Student: The target is a PTS EIIB type-3 domain-containing protein from Massilimicrobiota, possibly just one domain of it: MFNVIVCCTSGMSSNLLASKMNKLILSKNYHISLHVCGLYMLETGLKVKPDIILLTPYVKYARRKIERLYKDIPILDISMEEYGTMDVEEILDRIWKELSQK

The starting design is a 93-residue minibinder: SSDDDEEDLKLLKKSVKILRKAGASEKKIKKLKKAFENIAKDKSKEKLSEDAAAIFAIMYLFRKKLSPKEARFLDRFYLAADKQAGRRAKRLQ

Predicted structure:
């Protein structure tokens, strides 16, 4: 089971993205546990060790800090295009390629 | 507060002007306005998520036609709307 973190602002649109991702995870039978959290939770401590961290567009500015806090953990940026079109197939393909190379 | 509501309405009005200048149809503008209005009325987290996402999706369609200053302004509007949706979602719990 791979722990995938989606780091977002405290808003509601990321919950829709996560819901769509979870449906696709189930349909493809991926062993992925998806966790949505804000930047504060990343900085103060997650309850699970992440295998990969995704940054939504409005939290990309914190990438360097997150890299220092989570050394050797891959970090992927969700593009404005992926987020705006809810291209969850592309996002999951990028995640799976990253995780399968480990 | 009423000050936050007034500020959000000013953000909406200017965002609509920016989107019209960028070529947004009146149908897209109406959909954006309705999604924003619905955030105050939505009774489920699912509908709140859909309305916040709809605002972003419509703004994204025109992003490449915006100046950097216009894009930053639309980002401010979106983040305000998404925050309002988040506050309402907490009250529904």
């Amino acid at each position: 089971m791979f722990n995938v973190i989606v780091c977002c602002t405290s808003g509601m649109s990321s919950n829709l993205l996560a819901s769509k991702m979870n449906k696709l995870i189930l349909s493809k039978n991926y062993h992925i546990s998806l966790h949505v959290c804000g930047l504060y939770m990343l900085e103060t401590g997650l309850k699970v060790k992440p295998d990969i961290i995704l940054l939504t567009p409005y939290v990309k500015y914190a990438r360097r800090k997150i890299e220092r806090l989570y050394k050797d953990i891959p970090i992927l940026d969700i593009s404005m295009e992926e987020y705006g079109t809810m291209d969850v197939e592309e996002i999951l393909d990028r995640i799976w390629k990253e995780l399968s190379q480990k | 507060s009423s000050d936050d509501d007034e500020e959000d309405l000013k953000l909406l009005k200017k965002s609509v002007k920016i989107l019209r200048k960028a070529g947004a149809s009146e149908k897209k503008i109406k959909k954006l306005k309705k999604a924003f209005e619905n955030i105050a009325k939505d009774k489920s987290k699912e509908k709140l998520s859909e309305d916040a996402a709809a605002i972003f999706a419509i703004m994204y369609l025109f992003r490449k036609k915006l100046s950097p200053k216009e894009a930053r302004f639309l980002d401010r509007f979106y983040l305000a709307a998404d925050k309002q949706a988040g506050r309402r979602a907490k009250r529904l719990q």

Where do they meet?

Tutor: Binder helices 3 and 4 cover two patches. One is the target's Gly11, Met12 and Ser13, where a loop runs into a helix and offers backbone hydrogen bonds. The other is a largely hydrophobic surface around its Tyr58, Met80, Tyr83 and Gly84. Every structure and outcome here comes from computational prediction, with no laboratory measurement behind it.

Student: Take S49T/A89F. The binder's Ser49, on helix 3, hydrogen-bonds to the backbone of target Met12, and both it and Ala89, on helix 4, rest against that methionine. Is the pair predicted to weaken or strengthen binding?

Tutor: It weakens predicted binding, so the start remains the working design. The variant has no reliable placement on the target, leaving its contacts unknown. Larger side chains may crowd Met12.

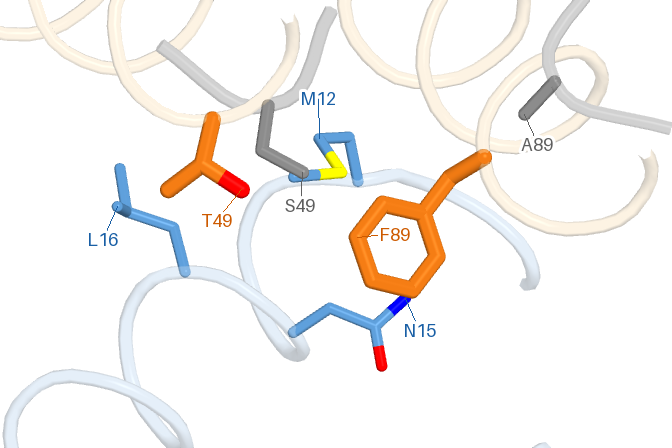
S49T/A89F near target Met12, Asn15 and Leu16, with old side chains gray, new ones orange and target residues blue. Dashes in these pictures mark polar contacts in a single prediction; the discussion ignores those that don't recur across predictions.

Student: On binder helix 4, Asp75 touches and hydrogen-bonds to target Tyr58, while Ala85 lies against target Met12. Does D75K/A85G help or hurt in the prediction?

Tutor: It hurts badly, and no dependable bound structure emerges. Lysine cannot accept a hydrogen bond as aspartate can, while glycine gives up a methyl group and tends to loosen helices. Either could be responsible.

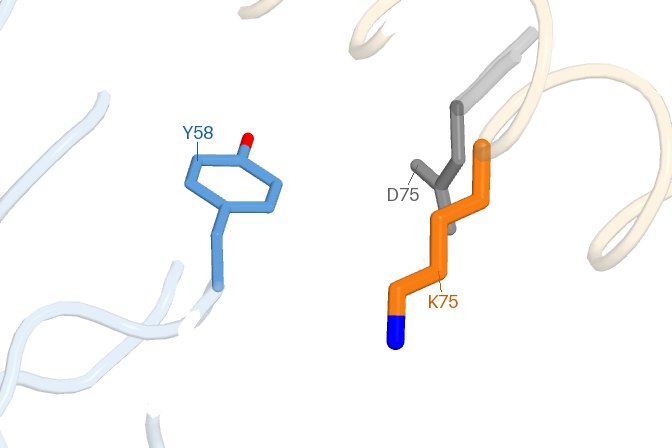
D75K beside target Tyr58.

Student: In the same helix, Leu79 sits against target Tyr58, and Gly86 grazes target Ser10 and Met12. Explain whether L79I/G86E is expected to gain or lose affinity compared with the working design.

Tutor: It is expected to lose affinity, and its position becomes uncertain. Isoleucine branches near the backbone and may fit the tyrosine poorly, or glutamate may bring an unpaired charge against the target's loop.

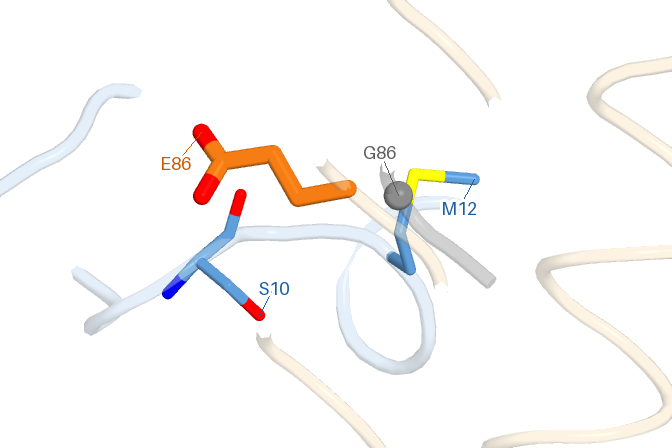
G86E near target Ser10 and Met12.

Student: L79M/D82H changes that leucine beside Tyr58 again, along with binder Asp82, which contacts target Gly11 and hydrogen-bonds to the backbone of Met12 and Ser13. Does the modelled variant hold on more tightly?

Tutor: Seemingly not; its predicted grip loosens greatly, with no trustworthy arrangement to inspect. A carboxylate suits the exposed backbone NH groups at the start of a helix, and histidine probably substitutes poorly, though the methionine may contribute too.

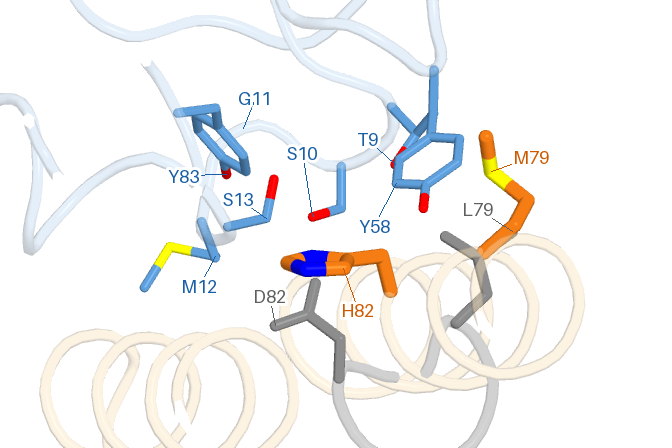
L79M/D82H with target Gly11, Met12, Ser13 and Tyr58.

Student: S49T alone replaces the binder serine that bonds to the backbone of target Met12. Tell me plainly whether it helps or harms predicted binding.

Tutor: It harms it, and we still keep the starting design. The binder's placement is unclear, but threonine retains the hydroxyl, so I infer that its extra methyl fits badly here or suits the helix less well.

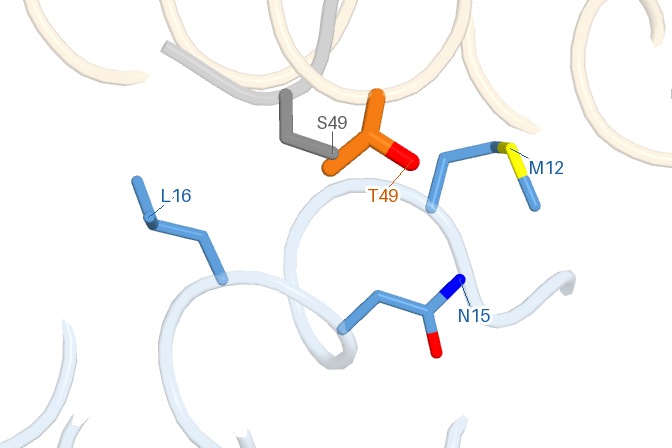
S49T beside target Met12, Asn15 and Leu16.

Student: S49A/G86L removes that serine's hydroxyl and replaces the binder glycine that skims target Ser10 and Met12. Does it weaken or strengthen computed binding?

Tutor: It strengthens computed binding and becomes the working design. Ala49 gives up the hydrogen bond but nestles against target Met12 and Leu16, while Leu86 covers target Ser10, Gly11 and Met12. Elsewhere, binder Lys45 reaches Met12, binder Glu50 meets Leu16, and binder Asp82 adds a hydrogen bond to Ser13. Better nonpolar enclosure of Met12 is a plausible reason, though neither mutation can be credited alone.

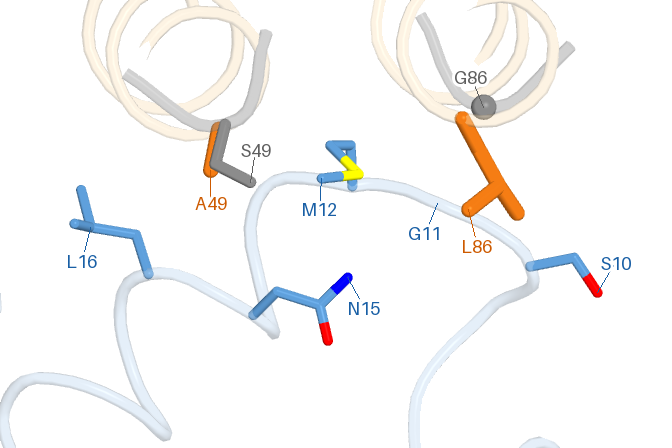
S49A/G86L around target Ser10, Gly11, Met12 and Leu16.

Student: Phe56, on binder helix 3, lies among target Tyr58, Met80, Tyr83 and Gly84, and binder Asp75 bonds to that Tyr58. Is F56E/D75S predicted to help or hurt?

Tutor: It hurts severely, and the binder finds no convincing seat. Glutamate puts a charge where a ring fills a hydrophobic hollow, which is probably costly. Serine may also be too short to reach the tyrosine.

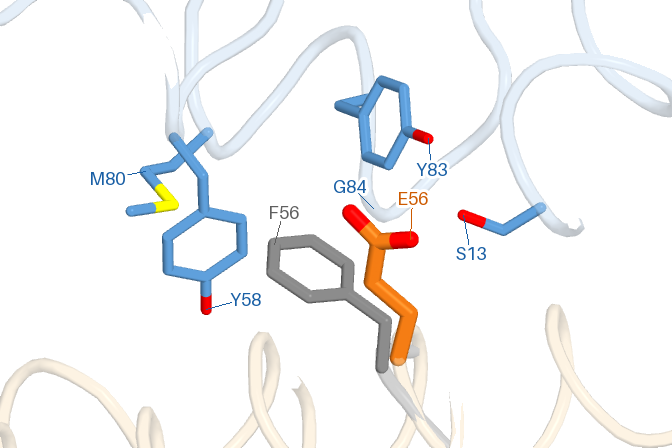
F56E, laid onto the earlier design's pose, among target Tyr58, Met80, Tyr83 and Gly84.

Student: F56Y/A85R changes the ring in that hollow and the binder alanine against target Met12. Does it gain or lose predicted affinity relative to the working design?

Tutor: It loses a great deal of predicted affinity, and its contacts cannot be read with confidence. The hollow may have no room or partner for a hydroxyl, or arginine may be too bulky beside Met12.

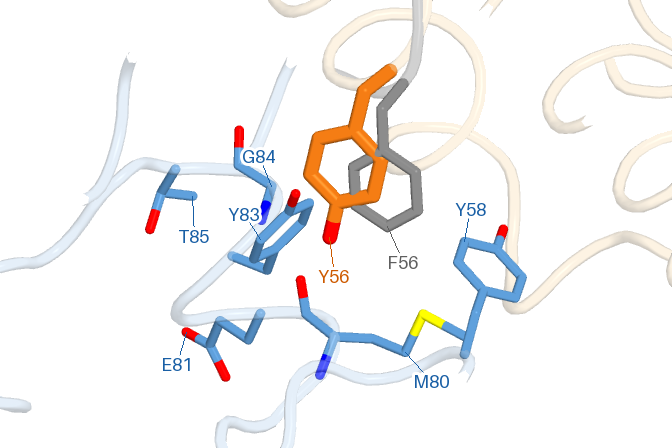
F56Y, superimposed on the earlier design's pose, with target Tyr58, Met80, Tyr83 and Gly84.

Student: Arg63, on binder helix 3, only brushes target Tyr58 and Met80. Is the R63L variant expected to hold on more tightly?

Tutor: Seemingly not; its modelled grip loosens sharply, leaving no settled binding position. Such light contacts do not explain so large a loss, but this single mutation shows that the position matters to the prediction.

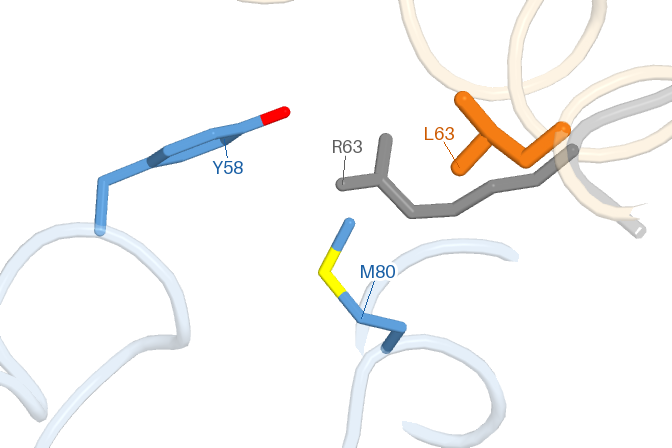
R63L near target Tyr58 and Met80.

Student: Met59, on binder helix 3, has no consistent target contact, and Lys83, on helix 4, just reaches target Ser10. Put plainly, does M59F/K83R help or harm modelled binding?

Tutor: It helps, and both mutations join the working design. Phe59 still lacks a steady contact, and Arg83 lightly touches target Ser10 and Gly11. Binder Leu79 now meets target Thr9, and binder Asp82 presses against Ser13. The helices may settle a little differently, but the mutated residues' own contacts explain little.

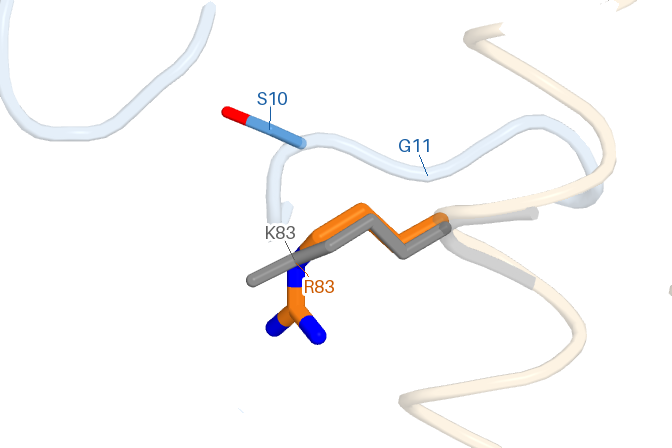
K83R beside target Ser10 and Gly11.

Student: A49S/F73I restores serine where binder Ala49 touches target Met12 and Leu16, and replaces helix 4's Phe73, which makes no lasting target contact. Is binding predicted to weaken or strengthen?

Tutor: It is predicted to weaken, so neither is kept. Ser49 regains the backbone hydrogen bond and touches Leu16, but no longer packs against Met12; Ile73 stays off the target. Nonpolar fit may be worth more than that bond, although losing Phe73 could also disturb the binder's fold.

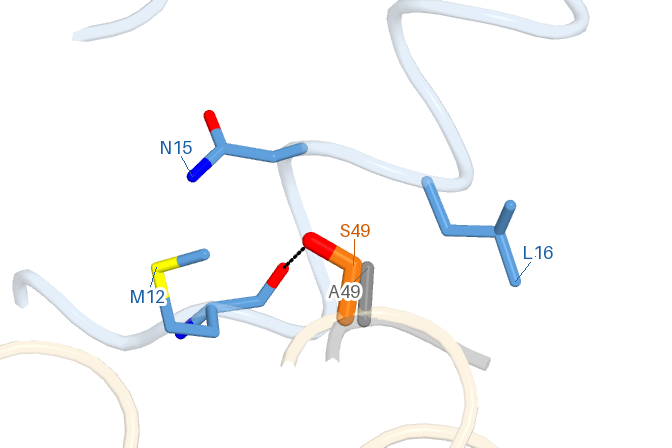
A49S with target Met12, Asn15 and Leu16.

Student: Tyr78, on binder helix 4, hydrogen-bonds to target Ser13 and leans on target Tyr58. Does Y78F help or hurt the computed interaction?

Tutor: It helps, and is carried forward. Phe78 keeps the Tyr58 contact and now packs against Ser13. Only the hydroxyl is removed, so its hydrogen bond perhaps fails to repay the cost of taking it out of water, especially with binder Asp82 already bonding to Ser13.

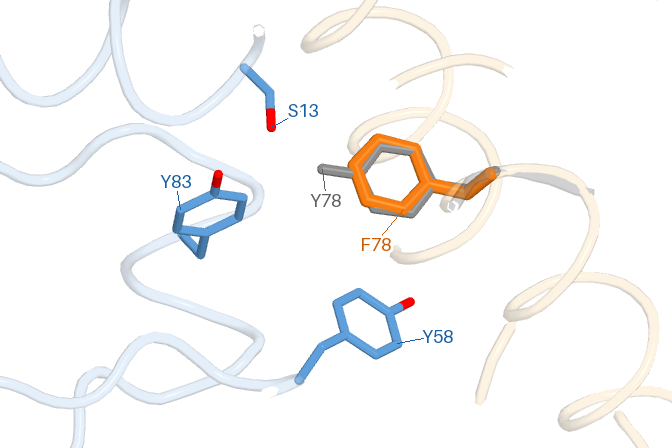
Y78F with target Ser13, Tyr58 and Tyr83.

Student: Glu26 sits on binder helix 2, away from the target. Explain whether E26K gains or loses predicted affinity.

Tutor: Neither; predicted affinity is about the same, and the working design keeps Glu26. Lysine makes no steady contact either, so the charge reversal is probably too remote to matter.

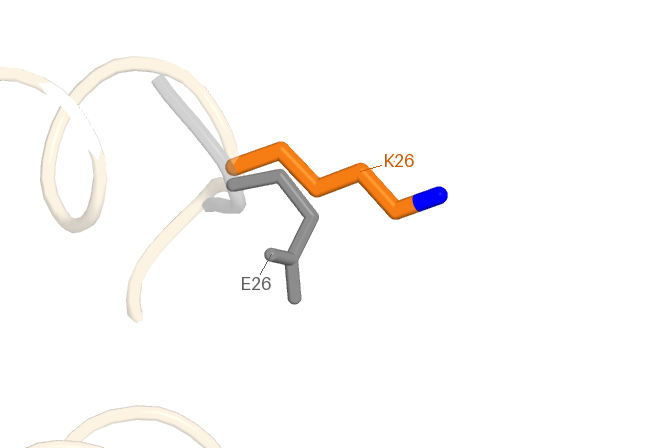
E26K, with no target residue close enough to draw.

Student: Ala57, on binder helix 3, grazes target Gly84, while binder Leu86 covers target Ser10, Gly11 and Met12. Does A57K/L86I hold on more tightly in the model?

Tutor: Seemingly not; its predicted grip loosens. Lys57 still only grazes Gly84. Ile86 keeps Gly11 and Met12 but loses Ser10, although binder Leu48 picks up Met12. Leucine's shape may cover the loop better, but the lysine could share the blame.

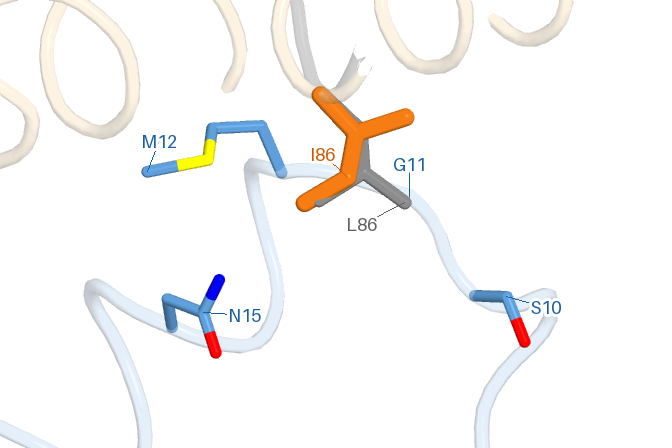
L86I beside target Ser10, Gly11 and Met12.

Student: Ala53, on binder helix 3, lies at the fringe of target Ser13, Leu16 and Met86. Binder Asp82 contacts target Gly11 and hydrogen-bonds with Met12 and Ser13. Tell me plainly whether A53Y/D82L is expected to help or harm binding.

Tutor: It is expected to harm it greatly, and no reliable complex results. Leucine cannot make the carboxylate's hydrogen bonds, and tyrosine may overfill the space at 53. This fits the loss with L79M/D82H, though neither design isolates Asp82.

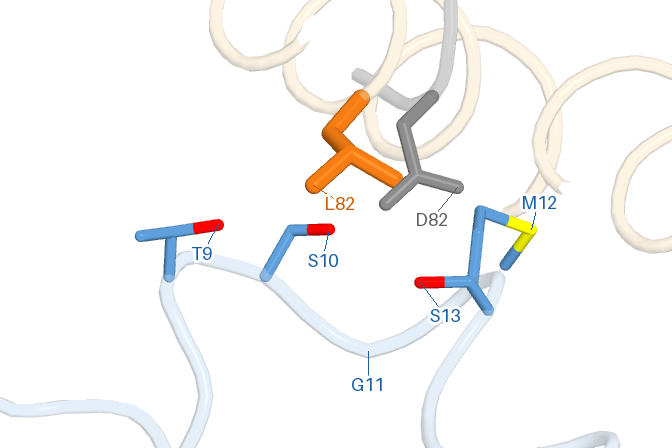
D82L beside target residues Thr9 through Ser13.

Student: E26K/Q84R pairs the helix 2 mutation with one on helix 4. Neither Glu26 nor Gln84 steadily touches the target. Does modelled binding weaken or strengthen?

Tutor: Neither; it is roughly steady, and the working design stands. Lys26 and Arg84 also stay clear of the target, which probably explains the indifference.

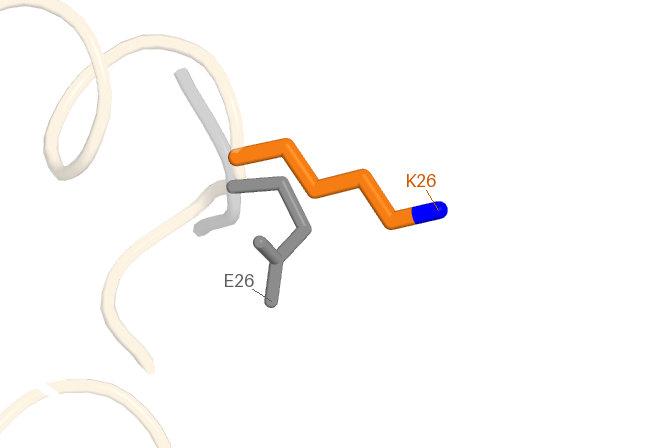
E26K, shown with no target residue nearby.

Student: The binder's Lys10, on helix 1, has no regular target contact, while its Ala52, on helix 3, rests on target Ser13. Does the prediction say K10D/A52V helps or hurts?

Tutor: It hurts a great deal. Asp10 remains off the interface, and Val52 touches Met12 instead of Ser13. Binder Lys45 loses target Met12, and binder Ala49 loses both Met12 and Leu16. Valine may wedge this end of helix 3 away, though an effect of Asp10 on the fold cannot be excluded.

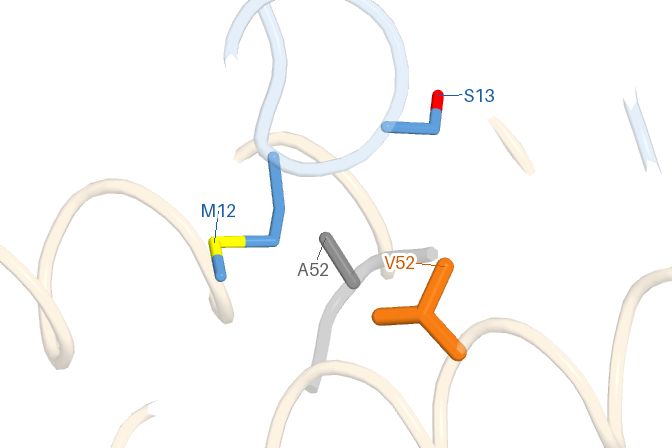
A52V beside target Met12 and Ser13.

Student: Which design comes out best overall?

Tutor: The one carrying S49A/M59F/Y78F/K83R/G86L. Its interface is confidently modelled, and it is predicted to bind far better than the start: SSDDDEEDLKLLKKSVKILRKAGASEKKIKKLKKAFENIAKDKSKEKLAEDAAAIFAIFYLFRKKLSPKEARFLDRFFLAADRQALRRAKRLQ

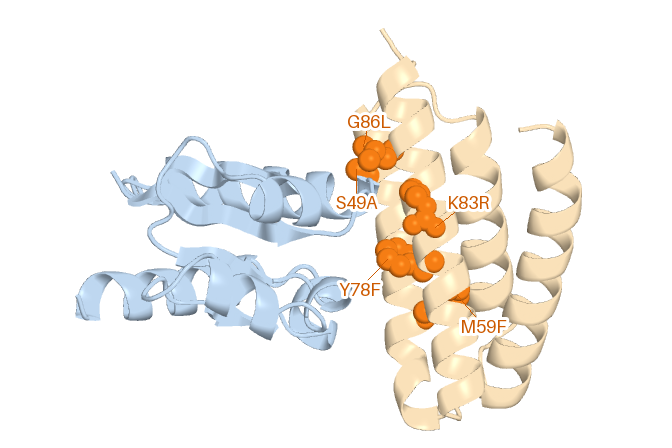
The whole final complex, with the target pale blue, the binder pale orange and side chains that differ from the start as orange spheres.

Student: What does this target want from a binder, then?

Tutor: The predictions favor a close, mostly nonpolar collar around target Met12, built from small alanines at binder positions 49, 85 and 89 and a leucine at 86 that also covers the loop. Binder Lys45 and Glu50 line the edge, and a small Ala52 fits against target Ser13. They also favor aspartate at binder position 82, bonding to the backbone of Met12 and Ser13.

Across the other patch, they favor binder Phe56 in the hydrophobic hollow and Tyr60 against target Met80 and Glu81. The binder's Phe78 and Leu79 flank target Tyr58, with its Asp75 supplying a hydrogen bond. Phenylalanine is preferred to tyrosine at 78, and arginine to leucine at 63. Binder Phe59 and Arg83 are favored as a pair, for unclear reasons.

Designs fare worse in the predictions when they replace Asp82 or Asp75, make position 56 more polar, or put branched or bulky side chains at the small positions near target Met12 and Ser13. Most of those warnings come from paired mutations, so the blame on any one residue remains an inference.